The binder, an antibody Fv, covered a largely helical surface of a DUF3303 domain-containing protein from Chromatiales, where charged side chains bordered a hydrophobic patch. All structures and outcomes here were predicted, and none was tested experimentally.

Target: MKYLITISSRIGTEVPKPNDPPKLFAAVQAWNQLGLDEGRFDCVYGFSAGRGGVSIVNADSHEDLMRILRSSPMYHFANYDIQSLCDINTFWDIHLEAIS

Starting binder: VH: QVQLQQSDAELVKPGASVKISCKASGYTSSVSVSHWAKQKPEQGLEWIGYINTIKDEIKYNEKFKGKATLTADKSSSTAYMQLNSLTSEDSAVYFCKRFPLYHWGQGTTLTVSS VL: DIQMTQSPASLSVSVGETVTITCRASENVKHMLAWYQQKQGKSPQLLVYAGSFLGDGVPSRFSGSGSGTQYSLKINSLQSEDFGSYYCQHLLSSSRTFGGGTRLEIK

This is the structural model for those sequences.
Amino acid sequence: MKYLITISSRIGTEVPKPNDPPKLFAAVQAWNQLGLDEGRFDCVYGFSAGRGGVSIVNADSHEDLMRILRSSPMYHFANYDIQSLCDINTFWDIHLEAIS
Amino acid sequence: QVQLQQSDAELVKPGASVKISCKASGYTSSVSVSHWAKQKPEQGLEWIGYINTIKDEIKYNEKFKGKATLTADKSSSTAYMQLNSLTSEDSAVYFCKRFPLYHWGQGTTLTVSS
Amino acid sequence: DIQMTQSPASLSVSVGETVTITCRASENVKHMLAWYQQKQGKSPQLLVYAGSFLGDGVPSRFSGSGSGTQYSLKINSLQSEDFGSYYCQHLLSSSRTFGGGTRLEIK
Repeated sequence: MKYLITISSRIGTEVPKPNDPPKLFAAVQAWNQLGLDEGRFDCVYGFSAGRGGVSIVNADSHEDLMRILRSSPMYHFANYDIQSLCDINTFWDIHLEAIS
Repeated sequence: QVQLQQSDAELVKPGASVKISCKASGYTSSVSVSHWAKQKPEQGLEWIGYINTIKDEIKYNEKFKGKATLTADKSSSTAYMQLNSLTSEDSAVYFCKRFPLYHWGQGTTLTVSS
Repeated sequence: DIQMTQSPASLSVSVGETVTITCRASENVKHMLAWYQQKQGKSPQLLVYAGSFLGDGVPSRFSGSGSGTQYSLKINSLQSEDFGSYYCQHLLSSSRTFGGGTRLEIK
């Protein structure tokens, strides 16, 4: 199953700055790269204005998605907007069946 | 608490095959990427390979090509490793591990004895 | 394949001491490196992920650091439960080789 994940930073607004920001950011970068390499993430992008990003995440269930997000070094510093996605061709197939 | 449960210890004769299983217990867990490692007594860890069901990809350490065969069953959340043409050099503890945060199974002891 | 050179191979230390274990990769692993603890007769357990991120429930006396080809695991104020073996592993996609391990023993 695919999920659209929009991430916004809580750092300096809702939660204190981390004790060692360079270490945190490097860990997040490595975590993102591992997810891309293993196919957990189809893509990961930062917003050009900062303070967040977006990804498309592959998970087998809502609970699996929760485990993926909870494993991020950024988890306690982020708010997540989560939307489930479906295959666009299957989307249209289902709508066509409904009107046939 | 997701825990990985591996199949029980095996005592087998040279030339046989064995299939070791690795299943998540408790909550449903993804089998998406499962890694396997070998550890002989009093020795270090040796990476065998992984199976990735997201990318439909299997990679082996060259040393284990032909020795190990990795499979997975997504419906049962179970990963498998088959070891073929067993010799005394295959006597070891075999571990599986998975995402998230690389949880490890308890290990499966394989003893190959004539 | 990326070669992982871990040192020291063994170390005798007393409770309360500070220990540093190092791992050198043959090429840049970009913080894609994990550290594991293995107590005798048990499976390995994650300590550090992504070079410096502590796993859940790992005491704060453990810390990971490093970049590029050289990474370290530090244990401050060693506790009796910390004795055992320690392994690094690179997580770069080509292979997932382990370091040779470090046995941490009571002096």

Numbering runs sequentially along each chain. Binder residues carry HC (heavy chain) or LC (light chain), and unlabelled residues are the target's. Each mutant was built on the incumbent, the best design so far, and compared with it.

## Mutant 1

With HC threonine 28 to leucine and serine 29 to alanine in CDR-H1, plus LC arginine 96 to tyrosine in CDR-L3, the binder was predicted to bind worse. HC Leu28 gained packing and a backbone hydrogen bond with Arg67, which HC Ala29 only grazed. LC Tyr96 traded a salt bridge to Glu38 for a hydrogen bond. No one swap could be blamed.

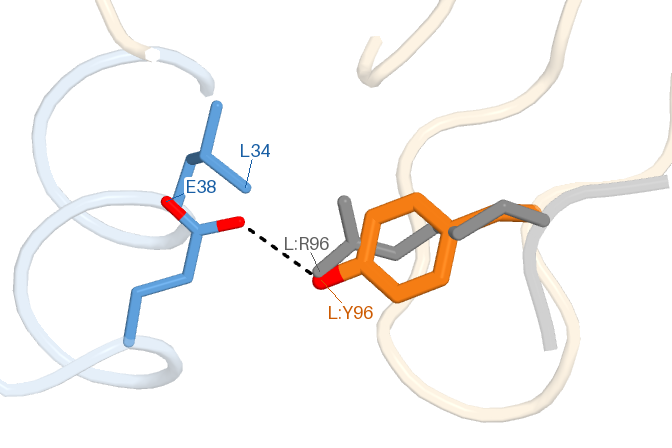
LC arginine 96 to tyrosine near Leu34 and Glu38, with the old side chain gray, the new orange and target residues blue. Here and below, any dashes link polar atoms that lie close in one sampled model; the text follows the consensus of the predictions, so the two can differ.

## Mutant 2

HC phenylalanine 99 to glutamate and proline 100 to tryptophan, both in CDR-H3, yielded a weaker predicted grip. HC Phe99 had lain against Arg40, Ile68 and Ser71, whereas the glutamate only brushed Arg40. HC Trp100 rested on Arg40 instead of Ser71. A carboxylate probably made a poor substitute for a ring beside the hydrophobic Ile68.

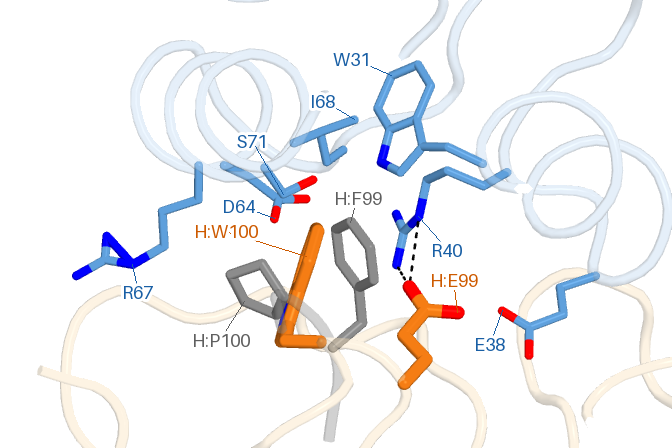
HC phenylalanine 99 to glutamate and proline 100 to tryptophan, with Arg40, Ile68 and Ser71.

## Mutant 3

Against the incumbent, HC tyrosine 27 to aspartate in CDR-H1 with proline 100 to tryptophan lowered predicted affinity. The aspartate gave up the ring's packing on Arg67 without forming a salt bridge, although HC Thr28 picked up a hydrogen bond there. HC Trp100 again left Ser71 for Arg40, making it a suspect in both losses.

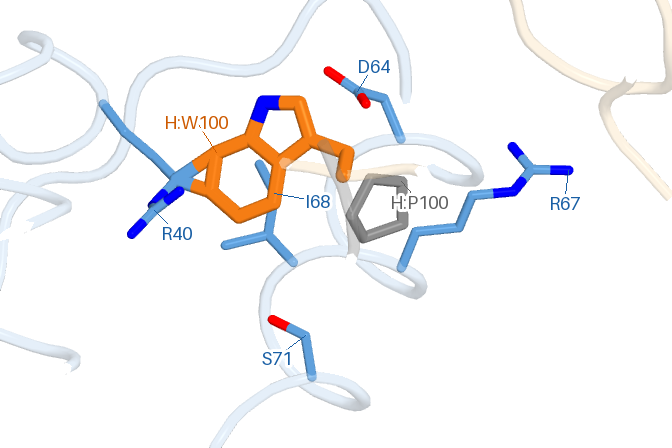
HC proline 100 to tryptophan, with Arg40, Arg67 and Ser71.

## Mutant 4

For HC phenylalanine 99 to tyrosine with LC alanine 50 to isoleucine in CDR-L2, the prediction was that binding went down. HC Tyr99 hydrogen-bonded to Arg40 but lost Ile68 and Ser71. LC Ile50 reached beyond Ala27 to Ala30, Trp31 and Pro73, so extra hydrophobic contact did not guarantee a gain.

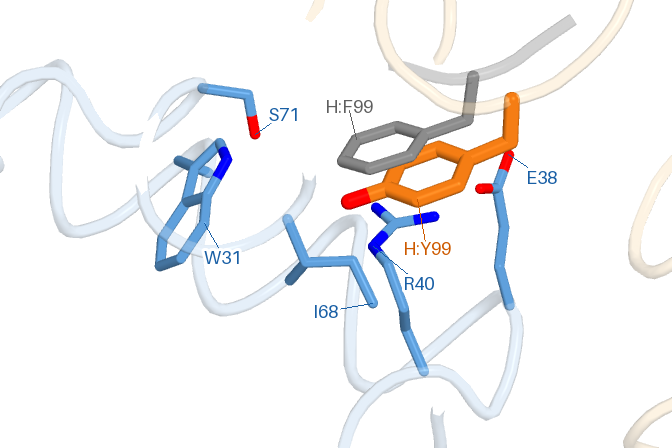
HC phenylalanine 99 to tyrosine, with Arg40, Ile68 and Ser71.

## Mutant 5

HC valine 31 to asparagine in CDR-H1, HC phenylalanine 99 to tryptophan and LC leucine 91 to serine in CDR-L3 were together predicted to benefit binding. Where valine had hardly reached Asp60, HC Asn31 hydrogen-bonded to it through backbone and side chain, and HC Ser29 and Ser30 added bonds of their own. HC Trp99 spanned Arg40, Arg67 and Ile68, while LC Ser91 largely let go of Leu34. Donors around the carboxylate and a broader ring both plausibly helped. This mutant became the incumbent.

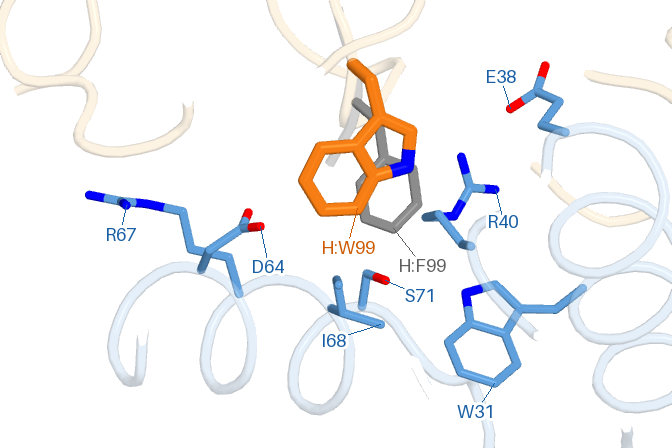
HC phenylalanine 99 to tryptophan, with Arg40, Arg67 and Ile68.

## Mutant 6

When HC valine 33 to phenylalanine in CDR-H1 was combined with tyrosine 102 to phenylalanine in CDR-H3, the model expected far worse binding. HC Phe33 leaned on Glu38 as valine had, and HC Phe102 gained contact with Ser71. These contacts did not explain so large a drop.

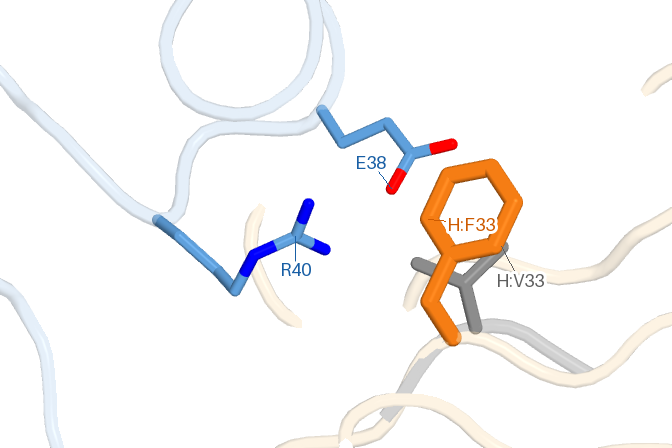
HC valine 33 to phenylalanine, with Glu38 and Arg40.

## Mutant 7

LC tyrosine 49 to arginine, in the framework, and arginine 96 to tyrosine gave a firmer predicted grip. LC Arg49 kept the hydrogen bond that tyrosine had been making to the Ser71 backbone but lost Pro73, and the salt bridge from LC Asp56 to Arg70 disappeared. LC Tyr96 replaced its predecessor's Glu38 salt bridge with a hydrogen bond and also packed on Leu34. That second contact, absent in mutant 1, may have mattered. Both swaps were carried forward.

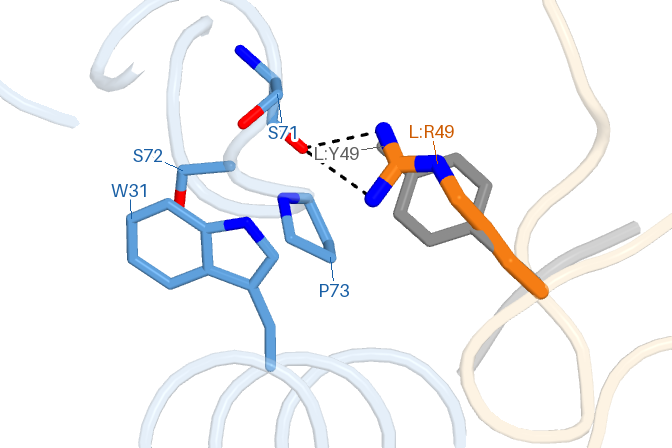
LC tyrosine 49 to arginine, with Ser71 and Pro73.

## Mutant 8

Relative to the new incumbent, LC arginine 49 to phenylalanine, serine 52 to tyrosine in CDR-L2 and serine 91 to threonine sharply lowered predicted affinity. LC Phe49, with no side-chain donor, exchanged the Ser71 bond for packing on Trp31 and Leu34. LC Tyr52 covered Lys23 and Ala26, but the backbone bond from LC Gly64 to Lys23 vanished. LC Thr91 stayed marginal, and LC Tyr96 lost Leu34. The added packing apparently could not offset these losses.

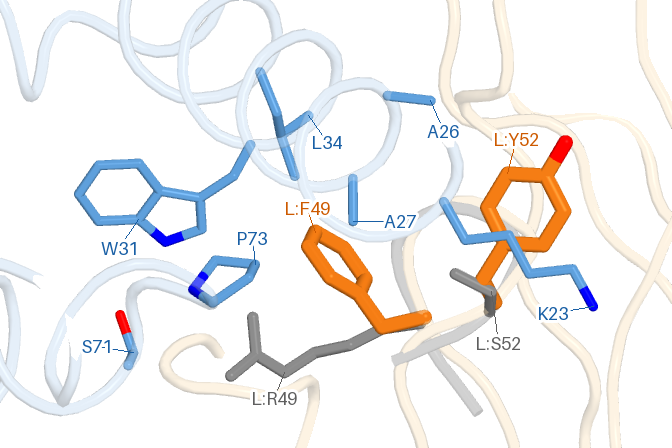
LC arginine 49 to phenylalanine and serine 52 to tyrosine, with Lys23, Trp31, Leu34 and Ser71.

## Mutant 9

The call for HC proline 100 to alanine and tyrosine 102 to histidine was a steep fall in predicted binding. The original residues had only skimmed Arg67 and Leu34, respectively, and neither replacement held a steady contact. So small a change in contacts suggested that the pair might instead have been supporting the shape of CDR-H3.

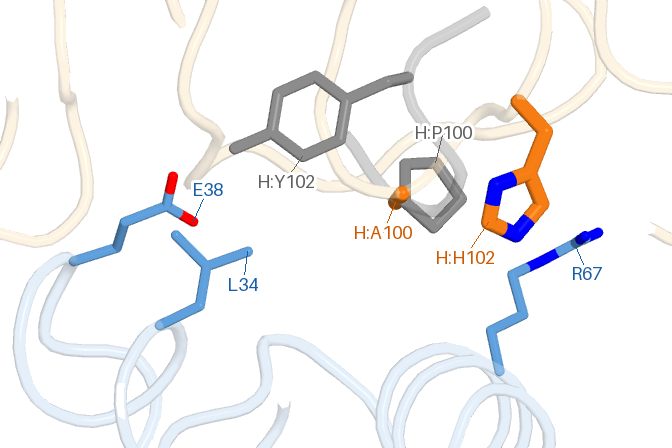
HC proline 100 to alanine and tyrosine 102 to histidine, with Leu34, Glu38 and Arg67.

## Mutant 10

HC asparagine 31 to serine with LC serine 52 to glycine was predicted to be detrimental. HC Ser31 preserved both kinds of hydrogen bond to Asp60 but not the packing, and LC Gly52 nearly lost Lys23. HC Trp99 also shifted from Ile68 to Leu34. The smaller residues probably fitted less snugly.

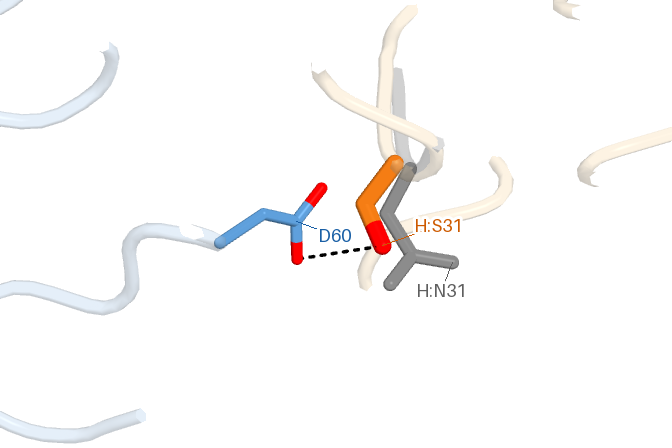
HC asparagine 31 to serine, with Asp60.

## Mutant 11

With HC serine 30 to proline in CDR-H1, HC isoleucine 54 to leucine in CDR-H2 and LC serine 91 to tryptophan, predicted binding was much worse. Proline, lacking an amide hydrogen, could not keep the backbone bond to Asp60 and merely packed there. HC Leu54 touched Arg40 instead of Gly39. LC Trp91 reached Leu34, seemingly displacing LC Met32 and Tyr96, and HC Trp99 again left Ile68.

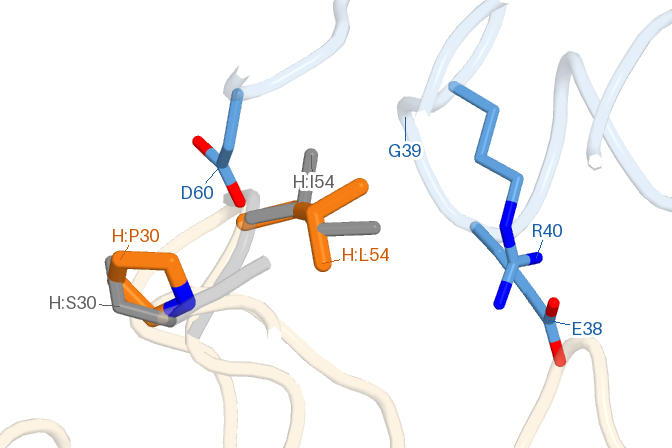
HC serine 30 to proline and isoleucine 54 to leucine, with Gly39, Arg40 and Asp60.

## Mutant 12

HC histidine 35 to methionine in CDR-H1 and LC serine 91 to threonine produced a looser modelled grip. The histidine's faint contact with Glu38 went, and threonine got no better hold on Leu34. LC Tyr96 lost Leu34, as it had whenever LC Ser91 was enlarged, hinting that serine left it room.

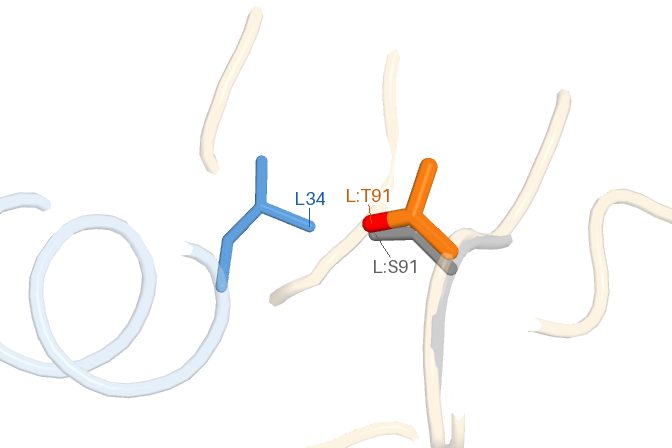
LC serine 91 to threonine, with Leu34.

## Mutant 13

Taking the incumbent as baseline, LC arginine 49 to tyrosine and phenylalanine 53 to histidine in CDR-L2 raised predicted affinity. The restored tyrosine kept the Ser71 backbone bond, and histidine sat on Pro73 as phenylalanine had. The salt bridge from LC Asp56 to Arg70 returned, perhaps because LC Arg49 had competed for the aspartate. Both swaps were kept, and this reversal suggested that tyrosine at LC 96 had driven the gain in mutant 7.

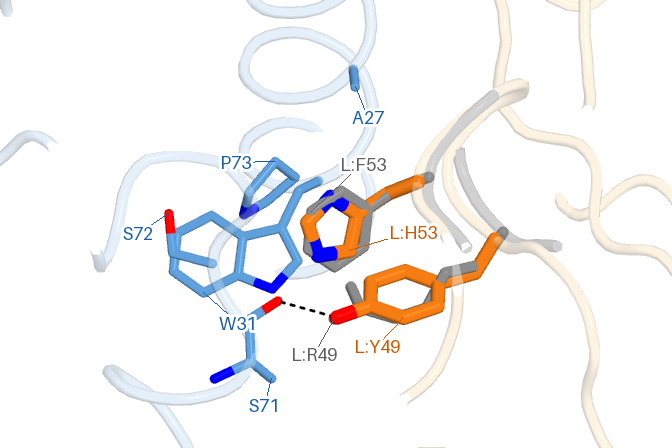
LC arginine 49 to tyrosine and phenylalanine 53 to histidine, with Ser71 and Pro73.

## Mutant 14

For HC lysine 55 to glycine in CDR-H2, with LC tyrosine 49 to serine and alanine 50 to proline, predicted binding was far down. The model could not place the binder reliably, so the new contacts were unknown. The swaps removed the lysine's hydrogen bond to the Asp37 backbone and the tyrosine's to Ser71, while proline may have distorted the loop facing Ala27.

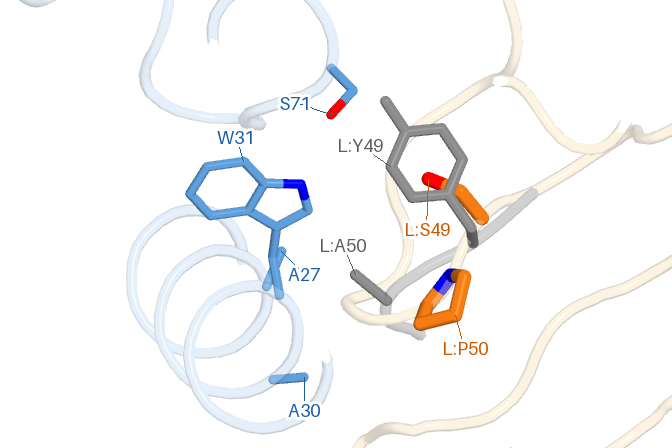
LC tyrosine 49 to serine and alanine 50 to proline, laid onto the earlier design's pose, with Ala27 and Ser71.

## Mutant 15

HC histidine 35 to glutamine with LC histidine 53 to tryptophan was judged likely to harm binding. LC Trp53 extended from Pro73 to Leu24, Ala27 and Phe77. However, HC Gln35 made no lasting contact, HC Tyr102 lost a hydrogen bond to Glu38, and LC Tyr96 lost Leu34. That last loss accompanied both replacements of HC His35, which may have braced this corner.

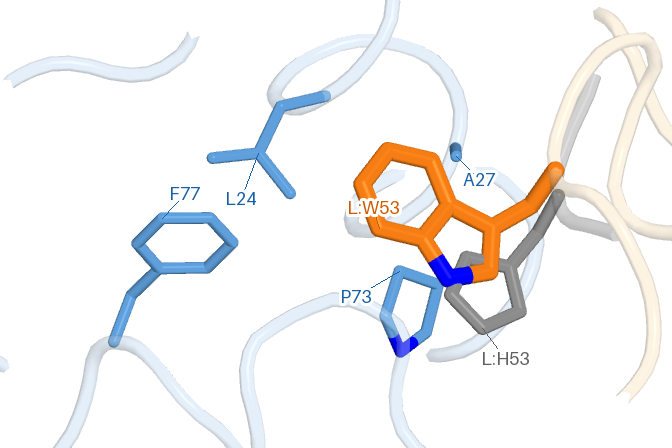
LC histidine 53 to tryptophan, with Leu24, Ala27, Pro73 and Phe77.

## Mutant 16

With LC valine 29 to isoleucine, histidine 31 to asparagine and methionine 32 to leucine, all in CDR-L1, the binder was expected to bind about equally well. Neither residue at LC 29 engaged the target, and LC Asn31 loosened the contact with Ala26. LC Leu32 covered Ala30, Gln33 and Leu34 just as methionine had. The incumbent stayed.

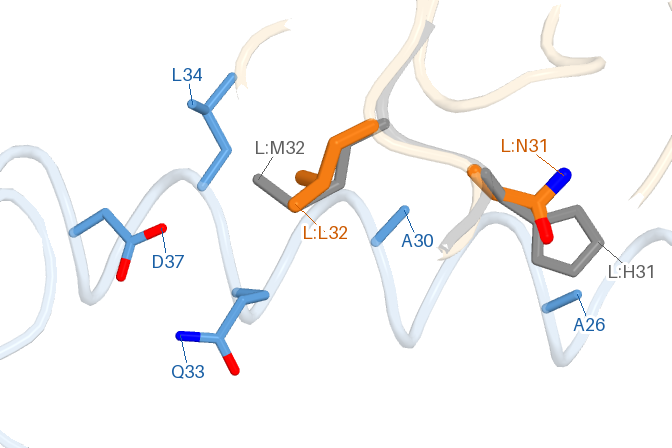
LC histidine 31 to asparagine and methionine 32 to leucine, with Ala26, Ala30, Gln33 and Leu34.

## What the target wanted

Mutant 13 was the best design, with a confidently modelled interface and far better predicted binding than the start. It differed by HC Asn31 and Trp99 and LC His53, Ser91 and Tyr96.

Final binder: VH: QVQLQQSDAELVKPGASVKISCKASGYTSSNSVSHWAKQKPEQGLEWIGYINTIKDEIKYNEKFKGKATLTADKSSSTAYMQLNSLTSEDSAVYFCKRWPLYHWGQGTTLTVSS VL: DIQMTQSPASLSVSVGETVTITCRASENVKHMLAWYQQKQGKSPQLLVYAGSHLGDGVPSRFSGSGSGTQYSLKINSLQSEDFGSYYCQHSLSSSYTFGGGTRLEIK

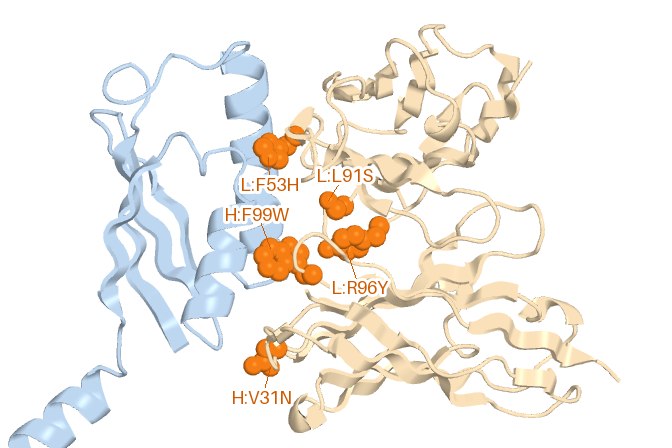
The final complex, target pale blue and binder pale orange, with side chains that differ from the start as orange spheres.

Since swaps always came in groups, individual preferences remained inferences. The predictions favored hydrogen-bond donors around Asp60, especially HC Ser30 and Asn31, and aromatic rings on the arginines: HC Tyr27 against Arg67, and HC Trp99 across Arg40 and Ile68. Leu34 suited methionine or leucine at LC 32, plus LC Tyr96, which also bonded Glu38. The favored design held the Ser71 backbone with LC Tyr49, the Asp37 backbone with HC Lys55 and Arg70 with LC Asp56, and set a modest ring, LC His53, on Pro73.

The predictions disfavored mutants with acidic replacements at HC 27 or 99, proline at HC 30 or LC 50, or extra bulk at HC 33 or LC 50, 52 or 91. They also favored leaving HC His35, Pro100 and Tyr102 alone, even where those residues made little direct contact.